Engineer: The binder covers a patch of TsaE, a tRNA threonylcarbamoyladenosine biosynthesis protein from the Cyanobacteriota/Melainabacteria group, where a hydrophobic loop and strand lie beside a glutamate-rich helical stretch.

Target sequence: MKKFLTKSAEETVALGEKIGAFLVPNDVVGLFGPLGAGKTTLIQGIAKGLAVRDYVTSPTFIIINEYQGRFPLYHIDLYRLEETKEVEELGIEEYFYKGGICVIEWAEKLEKLLPKQMEAIKLKVISEKEREICLSSGLAQRLK

Starting binder: MSEADDEVIRDAVLDFFREHGAPINEDFFLNLARRSGSAERAFRRLLRLMRPDKARELRRAVERALRRR

Modelled complex:
């Protein structure tokens, strides 16, 4: 695992951009961390690295948005789900294998549905503007 | 709930997403309906997942459609 300290939203976006540049179809990236830790900000960076031209925001109607960059990007936000059983019934796992890239906020809600290929990003609030962003080893190895 | 009511619910939800949402919302709902066994079940699940203000709008749209059939 590899840890990064970001000191602004712009640095968080820049890190996301580096990550997005190497993501490929069927990559699944789960984001873990408290509300306000910068998960959506990091995803905006990832989308930039994938050459998504649309503005990326949290899903407004349901738990998933789709964007088109070099590949389809599925932005999934599980915040409102209370139980893993609800996740199973929604069929979210179908998106893991549709030939796009999945980025999942609140990925801890998946529990037993975690795909084997899922990489993790853990975000912590250090101070008002500082975030610690920890990449799983598979992501860290690809970053360079 | 009848098969005819289920079709009315399906159409009303799809119309709502065509007016307000992105294409993936329609696709997601149709997949959810297949997995849930009915459009009514999928609709009830969506109401819990959506922002409360949007859920109220969707519920009203479906209720109006059911009254008009």
């Amino acid at each position: 695992m590899k840890k990064f300290l970001t000191k602004s939203a712009e640095e968080t976006v820049a890190l996301g951009e580096k990550i997005g540049a190497f993501l490929v179809p069927n990559d699944v990236v789960g984001l873990f961390g408290p509300l306000g830790a910068g998960k959506t900000t990091l995803i905006q960076g990832i989308a930039k690295g994938l050459a998504v031209r649309d503005y990326v925001t949290s899903p407004t109607f349901i738990i998933i948005n789709e964007y088109q960059g070099r590949f389809p990007l599925y932005h999934i936000d599980l915040y409102r789900l209370e139980e893993t059983k609800e996740v199973e019934e929604l069929g979210i796992e179908e998106y893991f294998y549709k030939g796009g890239i999945c980025v999942i906020e609140w990925a801890e809600k998946l529990e037993k549905l975690l795909p084997k290929q899922m990489e993790a990003i853990k975000l912590k609030v250090i101070s008002e503007k500082e975030r610690e962003i920890c990449l799983s080893s598979g992501l860290a190895q690809r970053l360079k | 709930m009848s098969e005819a009511d289920d079709e009315v619910i399906r159409d009303a939800v799809l119309d709502f997403f065509r007016e307000h949402g992105a294409p993936i919302n329609e696709d997601f709902f149709l997949n959810l309906a297949r997995r849930s066994g009915s459009a009514e079940r999928a609709f009830r699940r969506l109401l819990r997942l959506m922002r409360p203000d949007k859920a109220r709008e969707l519920r009203r749209a479906v209720e109006r459609a059911l009254r008009r059939r």

How do they meet?

Analyst: The binder's helices surround target F61 and I62 and reach L90 and Y95, while its arginines face the glutamates. All structures and outcomes here are computed predictions for the interface, not measurements. Each round is compared with the parent sequence, the best design so far.

Engineer: What comes of F to H at position 16 with R to Y at 51?

Analyst: Computed binding goes down. In the parent, binder F16 rests against target F61, and R51 against T60. The variant has no reliable pose, so its contacts cannot explain the decline.

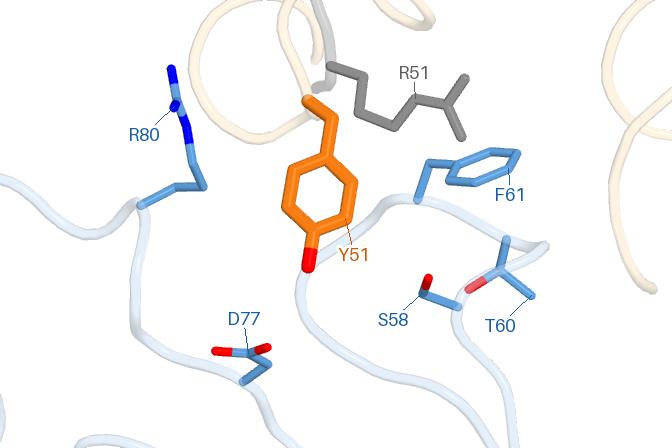
R to Y at position 51 near target T60, F61 and R80, with the old side chain gray, the new one orange and target residues blue. Dashes in these pictures mark polar contacts in a single prediction; some don't hold up in repeat predictions, and the text doesn't count them.

Engineer: And L to I at 46 with R to P at 51?

Analyst: Predicted affinity rises sharply, and both mutations enter the parent sequence. Position 46 keeps its contact with target I62, while P51 touches F61 as well as T60. Binder F17 and A22 also gather around F61. Proline may stiffen its loop into a shape that suits this aromatic ring, though neither mutation is isolated.

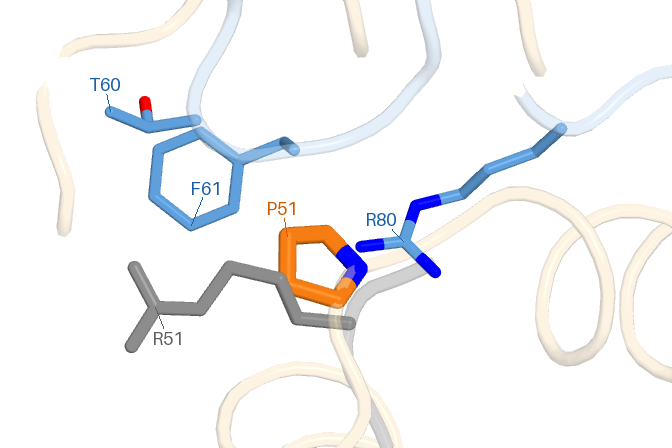
R to P at position 51, with target T60, F61 and R80.

Engineer: N to M at 25, plus P to E at 51?

Analyst: The modelled interface deteriorates. Binder N25 hydrogen-bonds to the target backbone at I62 and I64; methionine still touches I62 but cannot replace those bonds. E51 only grazes T60, F61 and R80, so either change could contribute.

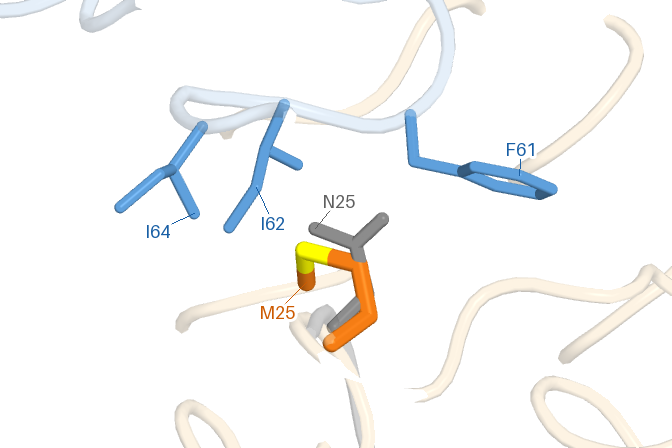
N to M at position 25, with target F61, I62 and I64.

Engineer: What about I to N at 24 and R to T at 35?

Analyst: Predicted affinity falls steeply, and no dependable pose emerges. Binder I24 normally lies against target I64, Y74 and Y95, while R35 forms salt bridges with E93 and E94. The pair plausibly sacrifices both hydrophobic burial and charge pairing.

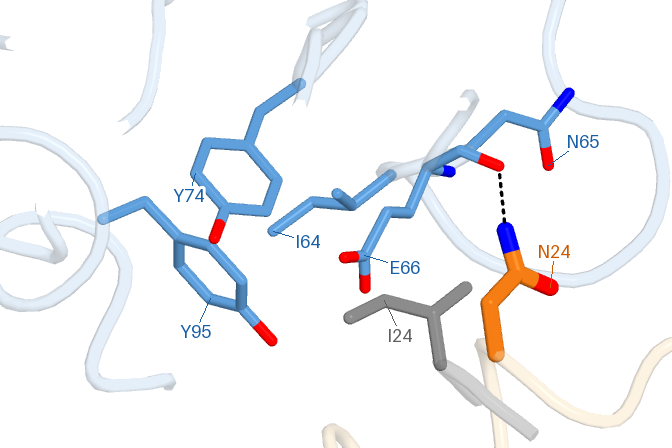
I to N at position 24, with target I64, Y74 and Y95.

Engineer: Take P to A at 51 and K to P at 54.

Analyst: Computed binding goes down. A51 keeps target T60 but loses F61, as do binder F17 and A22. P54, in the fourth helix, touches both T60 and F61, apparently without compensating.

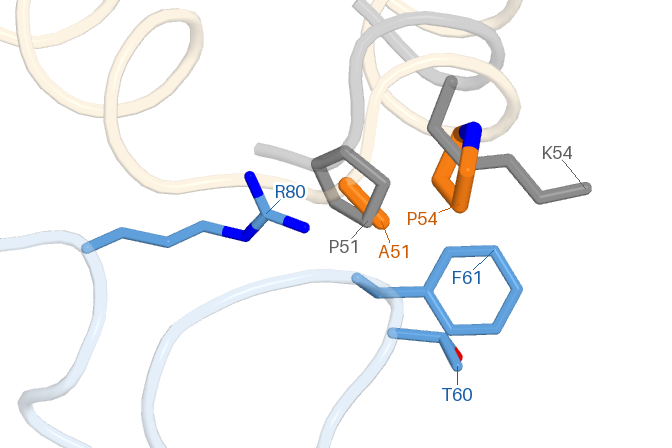
P to A at position 51 and K to P at 54, with target T60, F61 and R80.

Engineer: How do R to Y at 45 and P to Y at 51 fare?

Analyst: Predicted affinity decreases. Position 45 trades a salt bridge with target E89 for contact with L90. Y51 spreads along P59 through I62 and makes a backbone hydrogen bond with T60, but binder F16 and H20 lose F61. The larger ring may disturb its neighbours' fit.

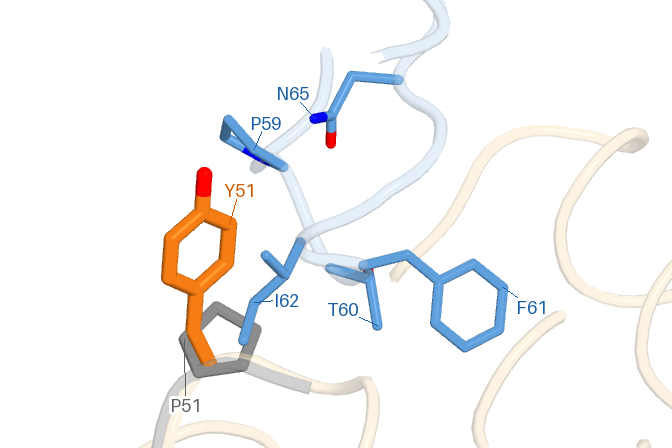
P to Y at position 51, with target P59 through I62 and the old binder laid onto the new pose.

Engineer: N to A at 25 alongside P to I at 51?

Analyst: The modelled interface deteriorates badly. Alanine cannot make N25's hydrogen bonds to the target backbone. I51 gains a backbone hydrogen bond with F61 but no longer nestles against it, and binder F17 loses I62. A poorer fit around the target loop is a possible cause.

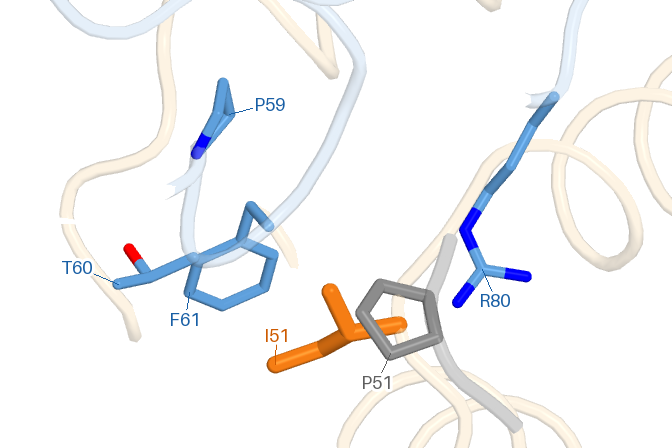
P to I at position 51, with target P59, T60, F61 and R80.

Engineer: Suppose L becomes R at 32 and M becomes I at 50.

Analyst: Computed binding goes far down, leaving the pose uncertain. In the parent, binder L32 meets target L90, and M50 lies across F61 and I62. A charge at the former or a rigid branch at the latter might fit these nonpolar surfaces poorly.

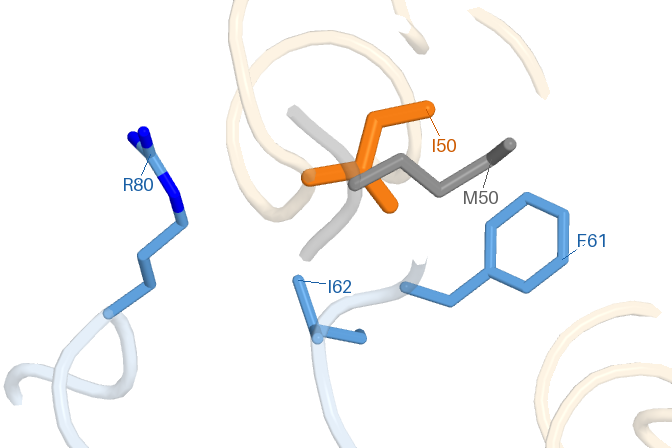
M to I at position 50, with target F61, I62 and R80.

Engineer: What follows from F to L at 28 and S to L at 36?

Analyst: Predicted affinity increases, and the parent sequence takes both. L28, in the second helix, keeps target I62 and L90, gaining I64 while giving up I63 and Y95. L36 merely brushes E89, where serine had no steady contact. Binder N31 now hydrogen-bonds to the L90 backbone, so the helix may sit better, although N25 loses its bond to I64.

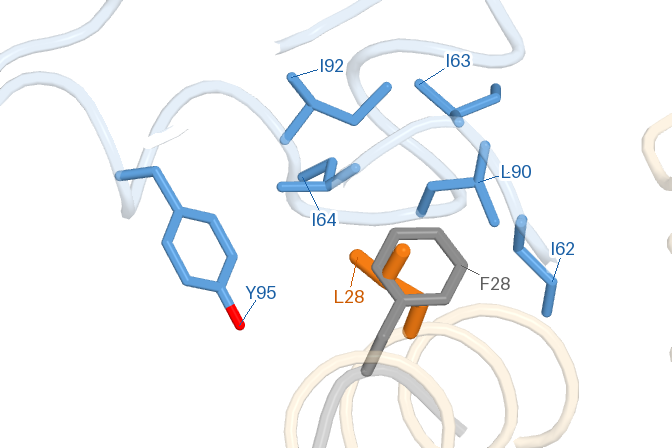
F to L at position 28, with target I62, I64, L90 and Y95.

Engineer: R to L at 45 with P to G at 51?

Analyst: There is a large fall in predicted affinity. Leucine cannot form R45's salt bridges with target E86 and E89, and G51 hardly reaches T60 or F61. Lost charge pairing and a floppier binder loop are both reasonable explanations.

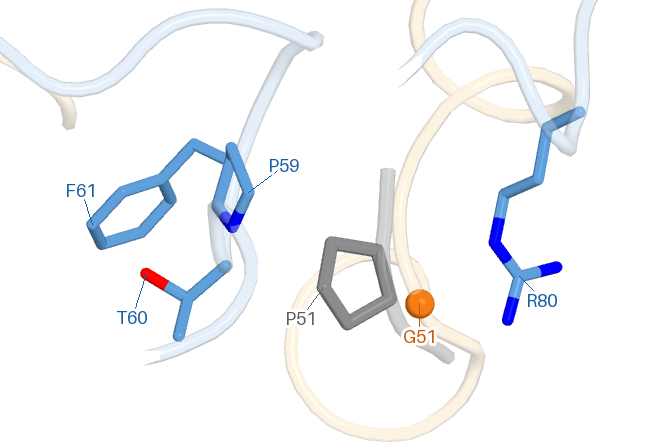
P to G at position 51, with target T60, F61 and R80.

Engineer: And L to V at 28 with L to F at 49?

Analyst: The modelled interface deteriorates severely, with no trustworthy placement of the binder. Its L28 had touched target I62, I64 and L90, and its L49 had touched I62, I63 and R80. Valine may be too short, or phenylalanine too bulky.

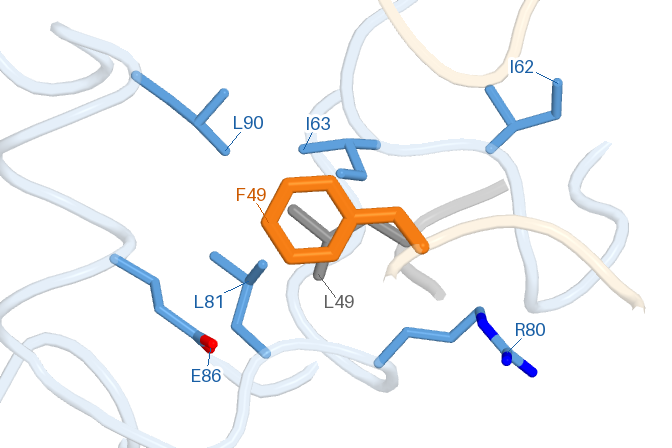
L to F at position 49, with target I62, I63, R80 and L90.

Engineer: N to R at 25, together with R to Y at 48?

Analyst: Computed binding goes down heavily, and the pose is unresolved. The mutations remove binder N25's hydrogen bond to the target I62 backbone and R48's salt bridges with E82 and E86. Their separate costs are unknown.

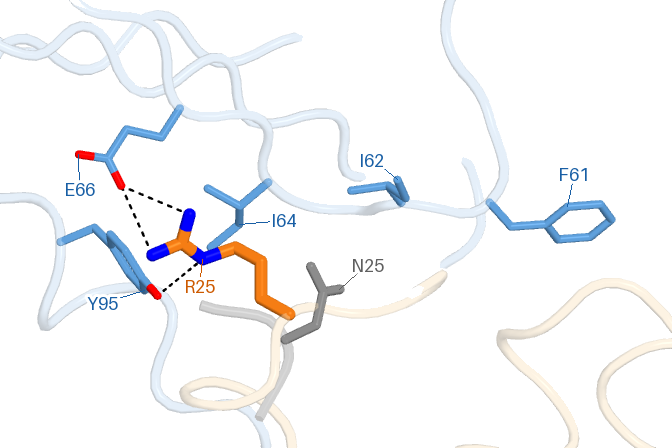
N to R at position 25, with target F61, I62 and I64.

Engineer: What happens with F to S at 17 and N to M at 25?

Analyst: Predicted affinity is essentially unchanged, so the parent sequence stays. S17 loses target F61 and I62; M25 touches both but lacks the backbone hydrogen bond. Binder L49 gains L81 and L90, perhaps offsetting this. Neither F17 nor N25 looks indispensable here.

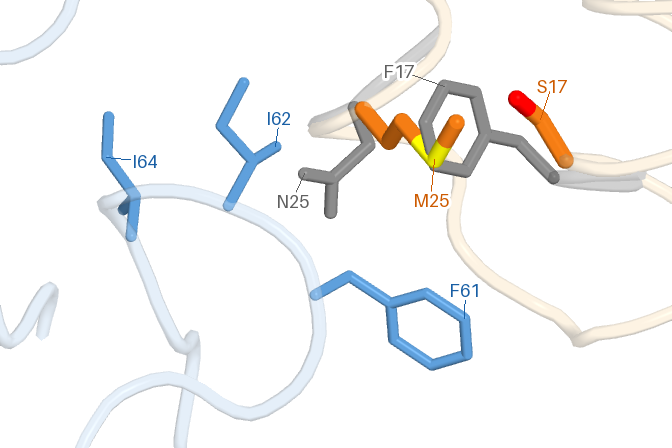
N to M at position 25 and F to S at 17, with target F61, I62 and I64.

Engineer: H to R at 20 and I to S at 46?

Analyst: The modelled interface improves, and both mutations are carried forward. R20, in the first helix, still touches target F61, and S46, in the third, still touches I62. Binder L49 gains L90. Arginine can lie favorably against an aromatic ring, but such similar contacts leave the gain largely unexplained.

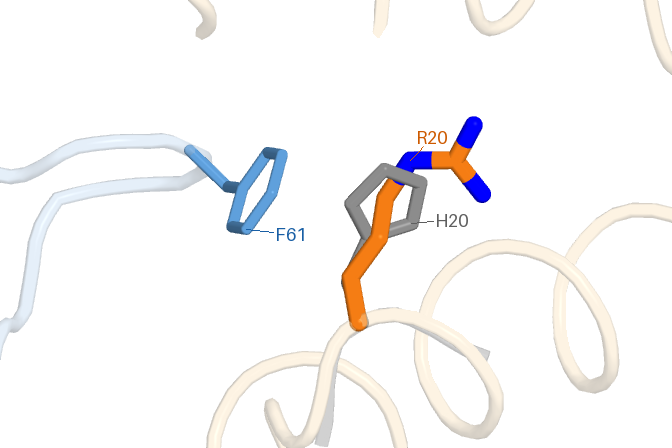
H to R at position 20, with target F61.

Engineer: What of N to H at 31 and K to V at 54?

Analyst: Predicted affinity falls. H31 exchanges asparagine's hydrogen bond to the target L90 backbone for bonds to the E89 backbone and to E94. V54 loses T60, and binder P51 loses F61. A looser hold on the target loop may outweigh the new polar contacts.

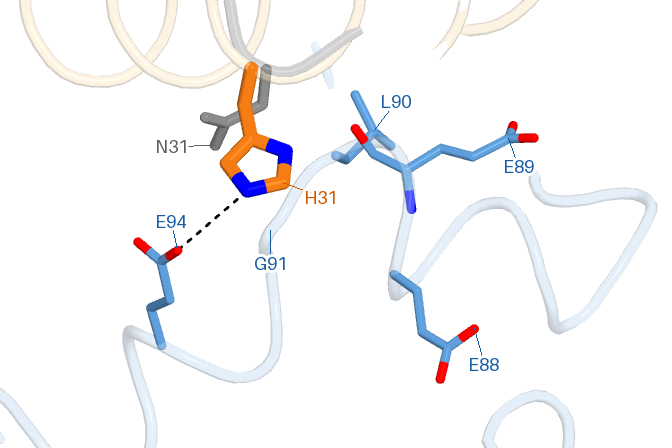
N to H at position 31, with target E89, L90, G91 and E94.

Engineer: I to W at 24, with K to V at 54?

Analyst: Computed binding goes down sharply, without a credible pose. Binder I24 had fitted among target I64, E66, Y74 and Y95, and K54 against T60 and F61. V54 also appears in the previous, milder decline, hinting that tryptophan is too large for this site.

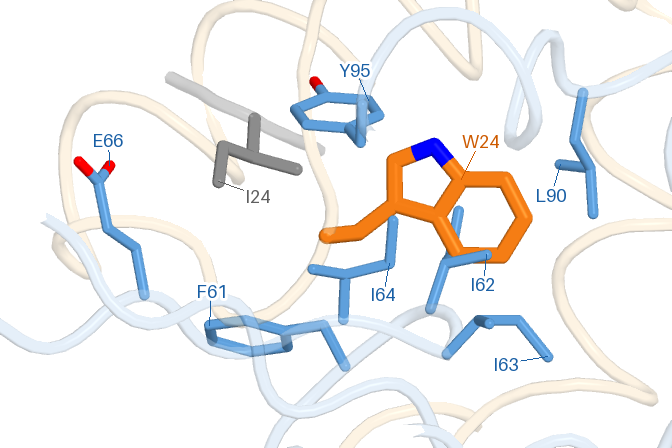
I to W at position 24, with target I64, E66, Y74's neighbour Y95 and the variant laid onto the earlier design's pose.

Engineer: Which design comes out best overall?

Analyst: The one carrying R20, L28, L36, S46 and P51. Its predicted affinity is far above the start's, and its interface is confidently modelled.

Final binder: MSEADDEVIRDAVLDFFRERGAPINEDLFLNLARRLGSAERAFRRSLRLMPPDKARELRRAVERALRRR

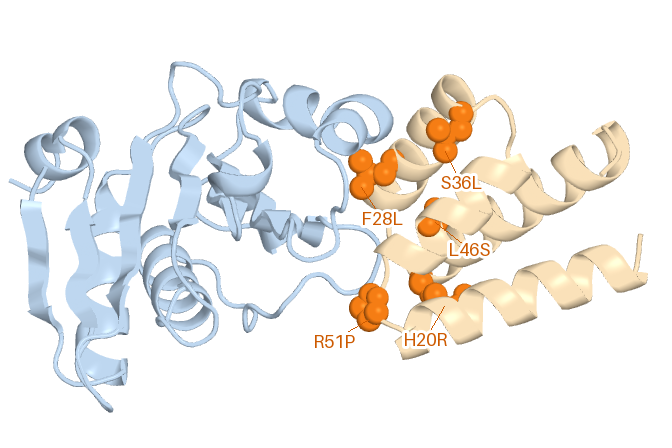
The final complex, with the target pale blue, the binder pale orange and side chains that differ from the start as orange spheres.

Engineer: So what does this target want from a binder?

Analyst: The predictions favor enclosing target F61 and I62 with binder F16, R20, M50, P51 and the long side chain of K54. They favor medium-sized aliphatic residues at 24, 28, 32 and 49 against the surface formed by target I62, I64, L90 and Y95. Arginines at 45 and 48 pair with target E82, E86 and E89, while N25, N31 and R35 hydrogen-bond to its backbone. Position 46 accepts a small side chain, and 17 and 25 allow some latitude.

The predictions argue against replacing P51, removing those arginines, or putting polar or oversized residues at the aliphatic positions. Because the mutations come in pairs, each single-position preference remains an inference.